How do you hold on to a protein surface where charged side chains lie among greasy and aromatic ones? Burying nonpolar surface usually pays, while burying a polar group costs energy unless it finds a partner. That is the problem posed by this site on ribosomal protein L31e from Giardia. Every structure and binding outcome here is computed, not measured.

The target sequence: MGIVYEHTIRLNKAVRGKPSKKAAPIAIRAIRAQVEKLAKVEDVRLDPSVNVFVWSRGIRHVPRRIRLEVRLEGDDEHKFAYVINKDVENFKHLTTEKKGSEDGSE

The starting binder, a nanobody: QVQLQESGGGLVQAGGSLRLSCAASGRTISTYDVGWYRQAPGKERELVATISSRGGAYYADSVRGRFTIARDNAKNTVYLQMNSLNPEDTAVYYCNAQLTNYRDYGPELYWGQGTQVTVSS

The predicted pose of the binder on its target:
Amino acid sequence: MGIVYEHTIRLNKAVRGKPSKKAAPIAIRAIRAQVEKLAKVEDVRLDPSVNVFVWSRGIRHVPRRIRLEVRLEGDDEHKFAYVINKDVENFKHLTTEKKGSEDGSE
Amino acid sequence: QVQLQESGGGLVQAGGSLRLSCAASGRTISTYDVGWYRQAPGKERELVATISSRGGAYYADSVRGRFTIARDNAKNTVYLQMNSLNPEDTAVYYCNAQLTNYRDYGPELYWGQGTQVTVSS
Repeated sequence: MGIVYEHTIRLNKAVRGKPSKKAAPIAIRAIRAQVEKLAKVEDVRLDPSVNVFVWSRGIRHVPRRIRLEVRLEGDDEHKFAYVINKDVENFKHLTTEKKGSEDGSE
Repeated sequence: QVQLQESGGGLVQAGGSLRLSCAASGRTISTYDVGWYRQAPGKERELVATISSRGGAYYADSVRGRFTIARDNAKNTVYLQMNSLNPEDTAVYYCNAQLTNYRDYGPELYWGQGTQVTVSS
């Protein structure tokens, strides 16, 4: 069962109030944390496209938003999330989406 | 500070096998996620397989069951075993190393120069 999420993170909000000299690392940690919560896994693996995008303006200046494709992968023993930058031209009206079948119980 | 050297590419007949190697120098890559990516002419670079620093492997759907990624930290090398090759696998294959722990870093993302794989029908 292949579950895929599409999710936008507001990186500028994630780093607000934090030291600007660590903005890119903080943004990466925020991405991992939000994906862990969204996909309910501890093992989050970032495709290089995510790192390239977040660091594209150096350590102090993160992009305002990032659109992620989050693939839930692995088997019952080793589940993980693989995260890819969707590289959208326009973030307007994008909402969190979930594709694939799921059991809604937790 | 990390240099990646791909090797093992070449020309092979459809149905054949190749083993690609990504040898790292400069630093050990035991804490890096390492992956293989490929780019066919006129197409975007696409993920083929990755292996995390913790050992878990991920494969693109197009190669699942045919390709195997493996890490040998003692040799500071990552391998891609490619079986049942078909012409659609023709591409330049690139190795990539990405540091998994962002707490202690600047941007650490390294690419190799690539190795050509050509599969003839």

Numbering runs sequentially along each chain, not by an antibody scheme, and CDR1 to CDR3 are the binder's variable loops. Each design makes replacements in the parent sequence, the best binder so far, and is compared with it.

## Design 1: positions 57 and 98

What does Ala57Tyr + Gln98Tyr do to affinity? It lowers the predicted affinity. In the parent, Ala57 only grazes the target, but Gln98 hydrogen-bonds to the backbone of target Leu46 and rests on target Pro48. The variant has no reliable pose; losing that amide or adding two bulky rings could be responsible.

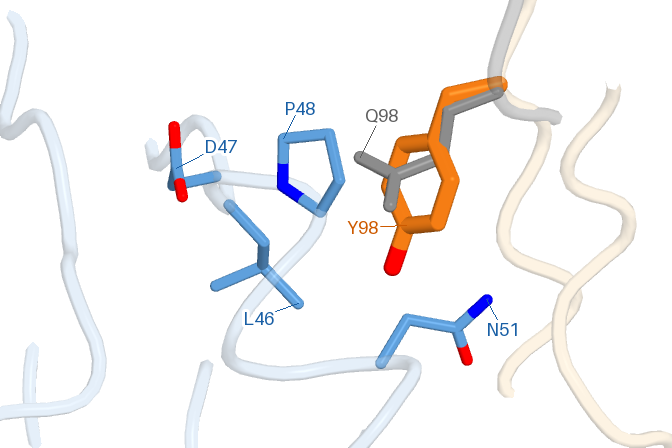
Gln98Tyr laid onto the parent's pose near target Leu46 and Pro48, with the old side chain gray, the new one orange and target residues blue. The close-ups each come from a single predicted structure, whose polar contacts are dashed; the text goes by what most predictions agree on, which may be fewer bonds.

## Design 2: position 103

Does Arg103Glu give the target a stronger partner? No, an equivalent one, by prediction. This CDR3 residue loses a backbone hydrogen bond to target Arg29 but still lies against it. Charge seems to matter little here.

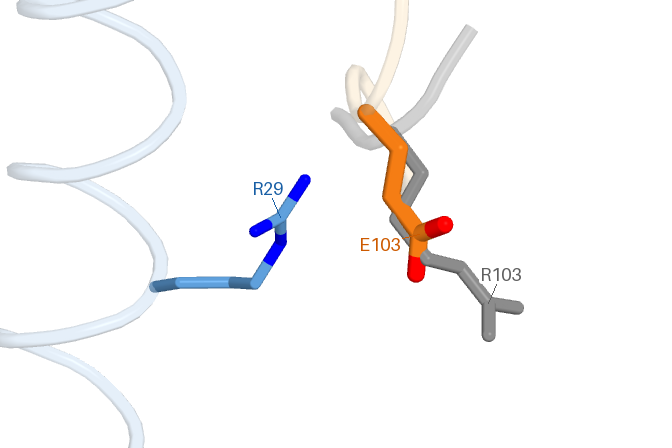
Arg103Glu beside target Arg29.

## Design 3: positions 103 and 109

If Arg103Gln + Leu109Met were the only difference, would binding stay the same? Yes, in the model it would. Gln103 leaves target Arg29 and merely brushes Pro25, while Met109 keeps leucine's contact with target Pro48 and adds Val52. Either both replacements matter little or they cancel.

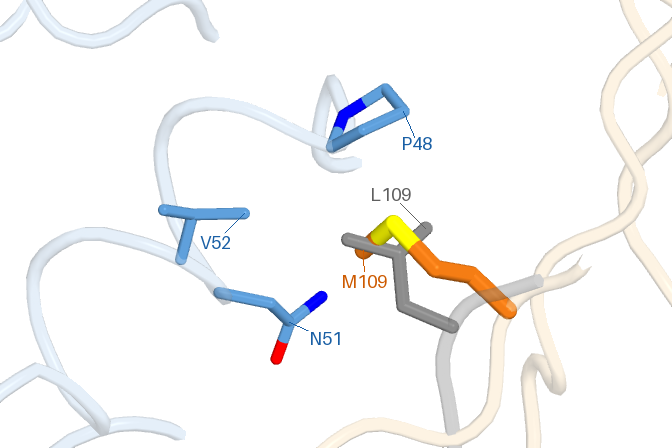
Leu109Met near target Pro48, Asn51 and Val52.

## Design 4: position 50

Does Thr50Ile strengthen, weaken or preserve binding? It weakens it, by computed estimate. Thr50, in CDR2, sits against target Tyr82. Isoleucine is larger and lacks the hydroxyl, so it may fit poorly, though no dependable pose shows why.

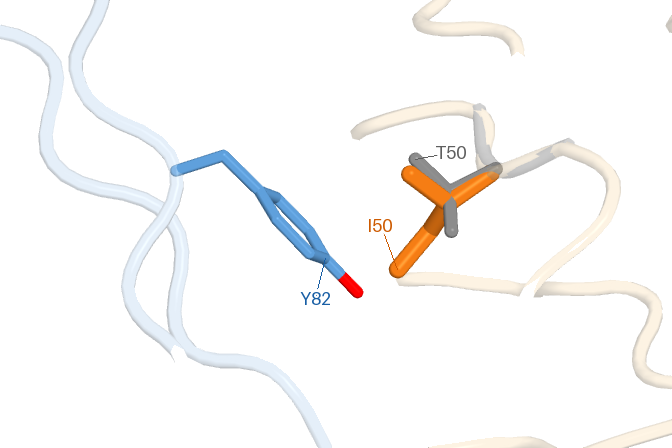
Thr50Ile laid onto the parent's pose beside target Tyr82.

## Design 5: position 107

Would Pro107Leu strengthen the binder's grip? Yes, the modelled grip tightens. Proline in CDR3 touches target Trp55; leucine reaches both Trp55 and Asn51, and the binder's Gln98 gains a hydrogen bond to Asn51. The longer nonpolar side chain probably covers this helix better. This becomes the parent sequence.

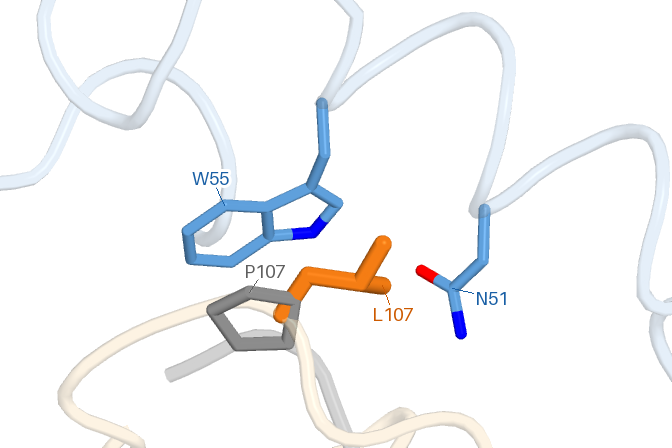
Pro107Leu against target Asn51 and Trp55.

## Design 6: positions 100 and 102

Is Thr100Ile + Tyr102Asp worth pursuing? No, it is predicted to bind worse. In the parent, Thr100 hardly meets the target, while Tyr102 leans on target Ile28. Aspartate is a poor companion for that greasy side chain, but with no trustworthy pose, this explanation is tentative.

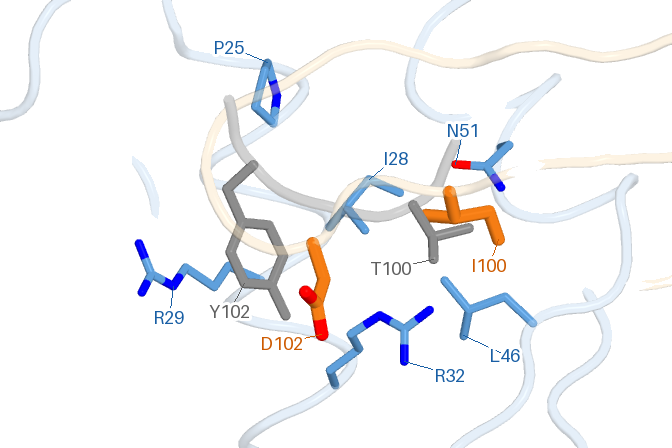
Thr100Ile + Tyr102Asp near target Ile28, Arg32 and Leu46.

## Design 7: positions 56, 57 and 109

What does Gly56Tyr + Ala57Thr + Leu109Ala do to affinity? Predicted affinity falls sharply, and no pose is convincing. The parent's Gly56 backbone hydrogen-bonds to target Arg45, which Ala57 skims, and Leu109 covers target Pro48. Crowding the first spot or uncovering the second could each hurt.

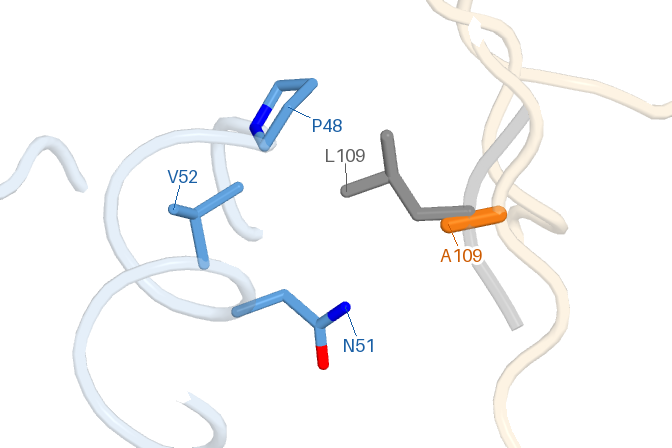
Leu109Ala near target Pro48, Asn51 and Val52.

## Design 8: positions 58 and 106

Does Tyr58His + Gly106Trp make a stronger partner? No, a weaker one is predicted, with an uncertain pose. Tyr58 lies across target Glu73, Gly74 and Phe80, and histidine offers a smaller, more polar ring. Tryptophan also adds great bulk where Gly106 just brushes target Trp55.

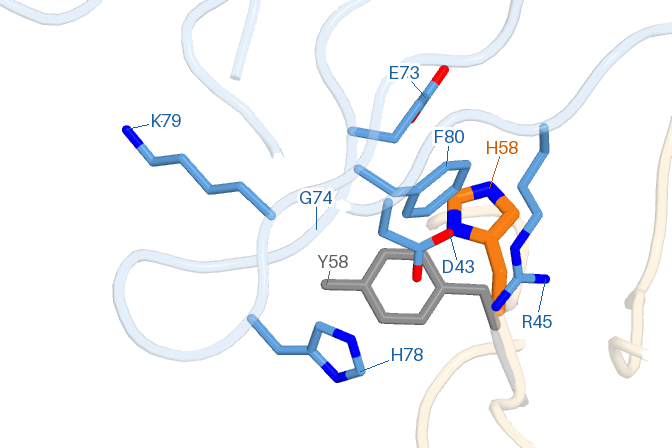
Tyr58His laid onto the parent's pose near target Glu73, Gly74 and Phe80.

## Design 9: positions 58 and 96

With only Tyr58Phe + Asn96Met changed, would binding remain the same? No, computed binding increases. The ring at 58 keeps target Glu73 and trades Gly74 and Phe80 for Arg71 and Tyr82. Met96 settles on target Pro48, which asparagine scarcely reached. The binder's Ser52 gains a hydrogen bond to target Arg45, although its Tyr37 and Leu47 let go of target Tyr82. Both replacements carry forward.

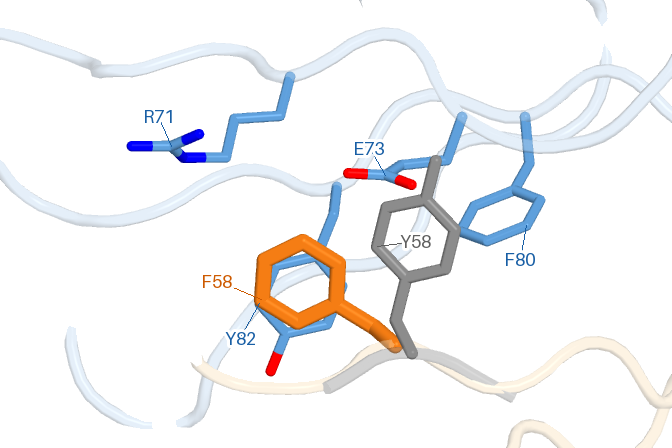
Tyr58Phe near target Arg71, Glu73 and Tyr82, with the old binder laid onto the new pose.

## Design 10: positions 52 and 96

What is the best estimate for Ser52Ala + Met96Asn? Predicted binding weakens. Ala52 still touches target Arg45 but has no hydroxyl to hydrogen-bond with it. Asn96 stays against target Pro48, offering less nonpolar surface than methionine. Either loss could account for the decline.

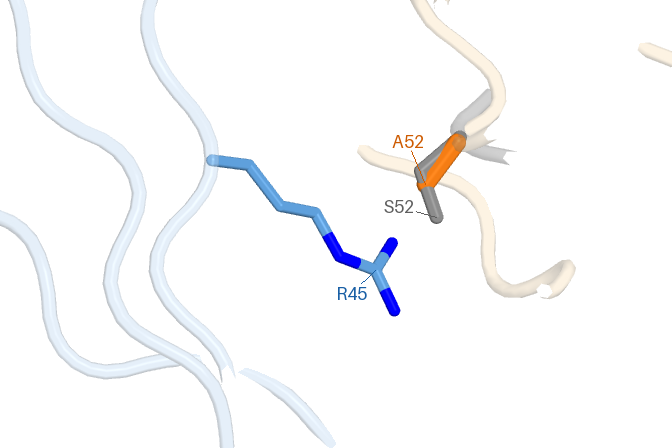
Ser52Ala beside target Arg45.

## Design 11: positions 55, 58 and 100

Would Gly55Pro + Phe58Tyr + Thr100Ile strengthen the grip? Yes, greatly, in the model. Pro55 keeps glycine's backbone hydrogen bond to target Arg45 and adds contact with His78. Tyr58 retains phenylalanine's contacts, hydrogen-bonds to target Arg71 and reaches Phe80. Position 100 swaps a backbone hydrogen bond to target Arg32 for nonpolar contact with Leu46.

The credit cannot be divided, and all three enter the parent sequence. Ile100 also appears in design 6, which casts more suspicion on Asp102 there.

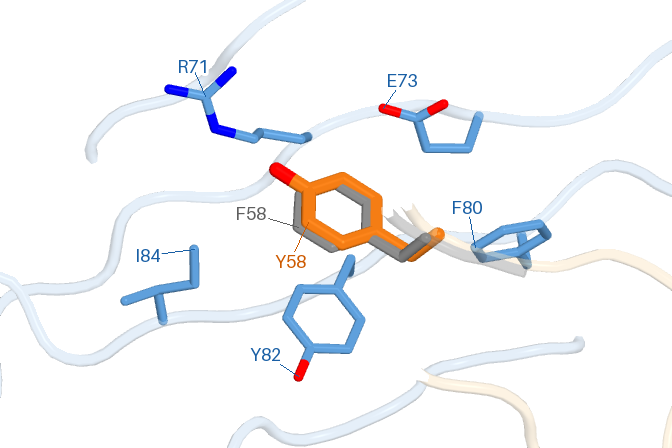
Phe58Tyr among target Arg71, Glu73, Phe80 and Tyr82.

## Design 12: positions 55, 103 and 104

Is Pro55Thr + Arg103Ser + Asp104Arg worth pursuing? No, its predicted binding is much worse. Thr55 only skims target Arg45 and His78, losing proline's backbone hydrogen bond and close fit. Positions 103 and 104, already marginal, keep no lasting contact, and the binder's Tyr102 loses a backbone hydrogen bond to target Arg29. Proline's removal is a plausible cause, though not isolated.

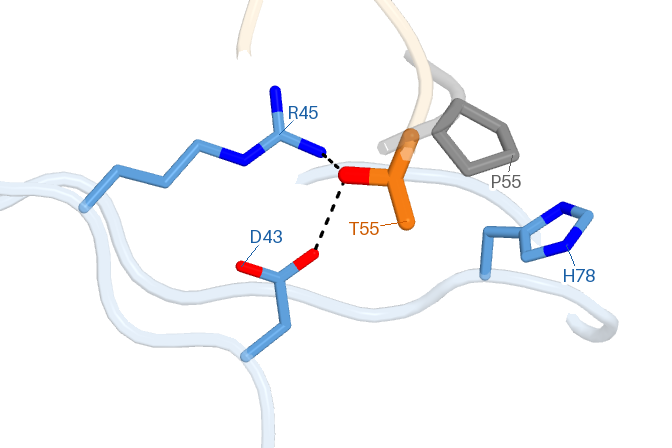
Pro55Thr near target Asp43, Arg45 and His78.

## Design 13: positions 33 and 58

What does Asp33Leu + Tyr58Asp do to affinity? It cuts predicted affinity steeply and leaves no credible pose. Asp33, in CDR1, only borders target Leu46, whereas Tyr58 spans target Arg71, Glu73, Phe80 and Tyr82. Aspartate would remove that ring and put negative charge near Glu73, making it the likelier culprit.

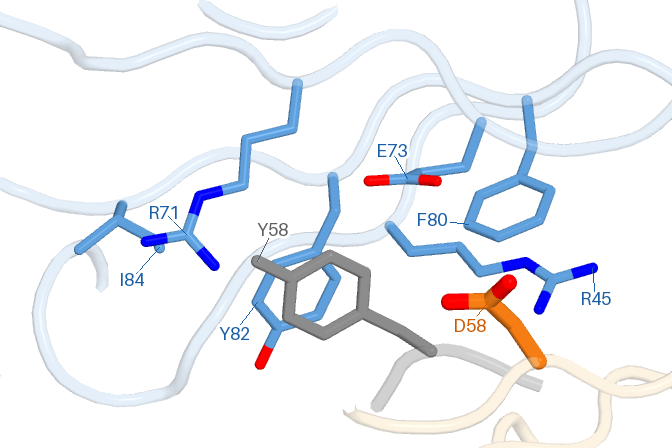
Tyr58Asp near target Arg71, Glu73, Phe80 and Tyr82.

## Design 14: positions 52 and 102

Does Ser52Lys + Tyr102Ile offer a stronger partner? No, a far weaker one, by prediction. Lys52 loses serine's hydrogen bond to target Arg45 and brings positive charge near target Arg32. Ile102 rests only on target Pro25, whereas tyrosine covers Ile28, Arg29 and Arg32. Repulsion and lost coverage may both contribute.

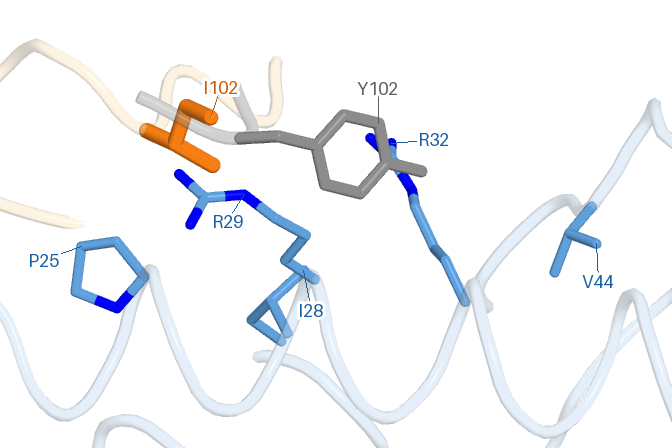
Tyr102Ile near target Pro25, Ile28, Arg29 and Arg32.

## Design 15: positions 57 and 100

If Ala57Lys + Ile100Leu were the only change, would binding hold steady? No, it is expected to decrease. Position 57 still grazes target Phe80 and position 100 still meets target Leu46, so their own contacts explain little. Elsewhere, the binder's Arg54 nears the like-charged target Arg45, and its Tyr102 slips off target Ile28.

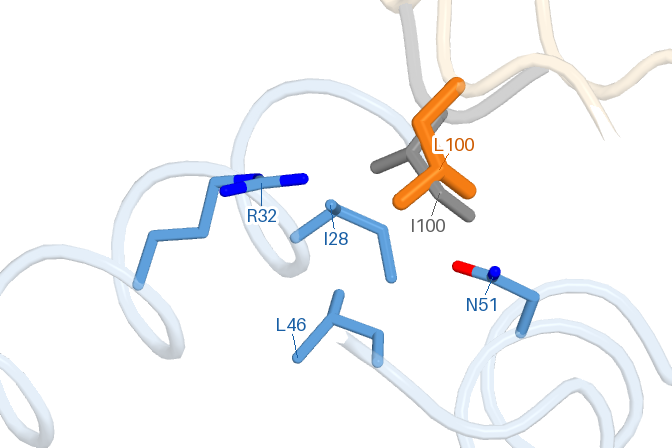
Ile100Leu near target Ile28, Arg32 and Leu46.

## Design 16: positions 54 and 107

Does Arg54Asn + Leu107Phe strengthen, weaken or preserve binding? It preserves it, by computed estimate. Asn54 replaces a salt bridge to target Asp43 with a hydrogen bond, and Phe107 covers target Asn51 and Trp55 as leucine does. Each seems an adequate substitute, but the parent sequence stays.

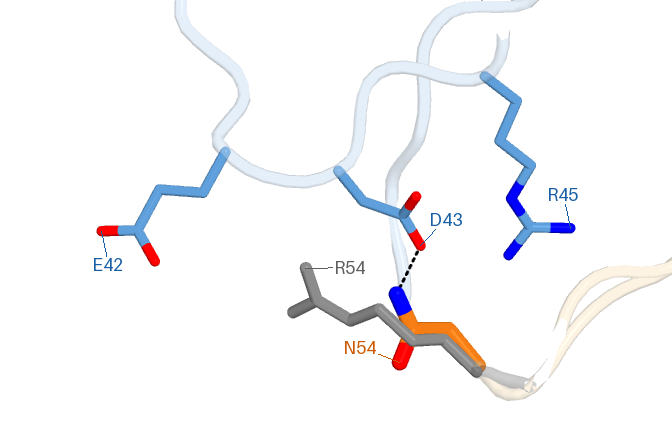
Arg54Asn near target Glu42, Asp43 and Arg45.

## Design 17: positions 98, 100 and 106

Would Gln98Asn + Ile100Tyr + Gly106Asn tighten the grip? No, the modelled grip loosens. Asn98, a carbon shorter, stays on target Pro48 but loses the hydrogen bonds to Asn51 and the Leu46 backbone. Tyr100 abandons target Leu46, and Asn106 finds no stable contact. New contacts from the binder's Tyr105 to target Pro25 and Trp55 apparently cannot compensate.

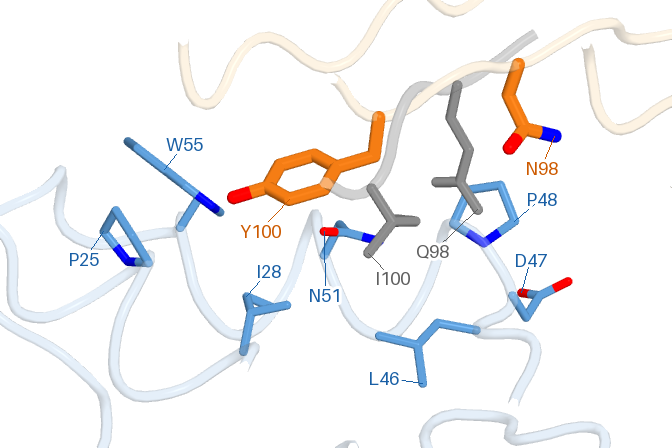
Gln98Asn + Ile100Tyr near target Leu46, Pro48 and Asn51.

## Design 18: positions 56 and 109

Is Gly56Tyr + Leu109Asp worth pursuing? No, predicted binding is far worse, and the pose is unresolved. Tyrosine may crowd the spot where glycine's backbone binds target Arg45, and aspartate puts charge where leucine covers target Pro48. As in design 7, these positions change together, so their effects cannot be separated.

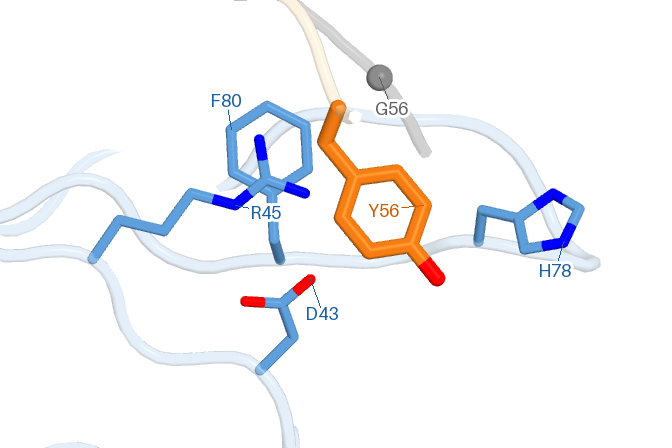
Gly56Tyr laid onto the parent's pose near target Arg45, His78 and Phe80.

## Design 19: positions 51 and 107

What does Ile51Thr + Leu107Tyr do to affinity? It raises the predicted affinity. Position 51 remains at the fringe of target Arg45, and Tyr107 keeps leucine's contacts with target Asn51 and Trp55. The binder's Tyr102 loses its backbone hydrogen bond to target Arg29, but its Tyr105 now lies on target Lys22, Pro25 and Ile26, so the benefit may be indirect. Both replacements are kept.

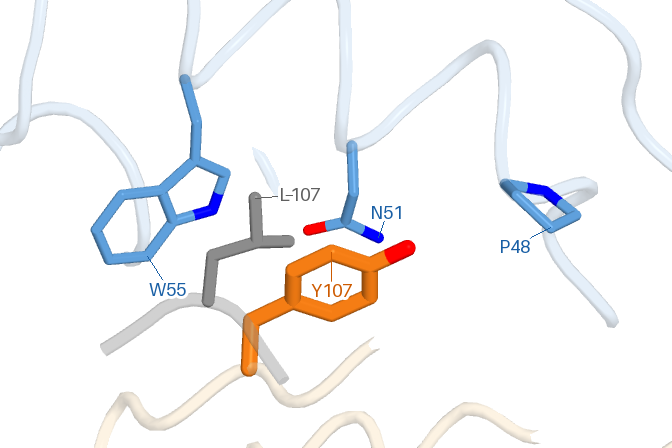
Leu107Tyr near target Pro48, Asn51 and Trp55.

## What the target wants

Design 19 is the best overall, with a confidently modelled interface and far stronger predicted binding than the start. It carries Ile51Thr + Gly55Pro + Asn96Met + Thr100Ile + Pro107Tyr.

Its sequence: QVQLQESGGGLVQAGGSLRLSCAASGRTISTYDVGWYRQAPGKERELVATTSSRPGAYYADSVRGRFTIARDNAKNTVYLQMNSLNPEDTAVYYCMAQLINYRDYGYELYWGQGTQVTVSS

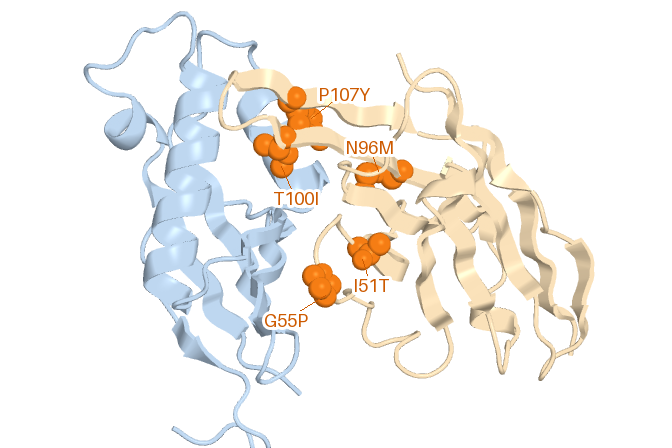
The whole final complex, target pale blue and binder pale orange, with side chains that differ from the start as orange spheres.

Along the target's strands, the predictions favor a large ring at binder position 58, threonine at 50 against target Tyr82, and a compact Ser52, Pro55 and Gly56 around target Arg45. Gln98 has the reach to hydrogen-bond to the backbone of target Leu46, beside the binder's Ile100.

On the helices, they favor nonpolar cover for target Pro48 from Met96 and Leu109, a sizeable leucine or aromatic residue at 107 against target Trp55, and tyrosines at 102 and 105 around target Arg29. Position 103 appears tolerant.

The predictions disfavor isoleucine at 50 and, with less certainty because the replacements come in groups, bulk at 56, lysine at 52, loss of the rings at 58 and 102, and small or charged residues at 109.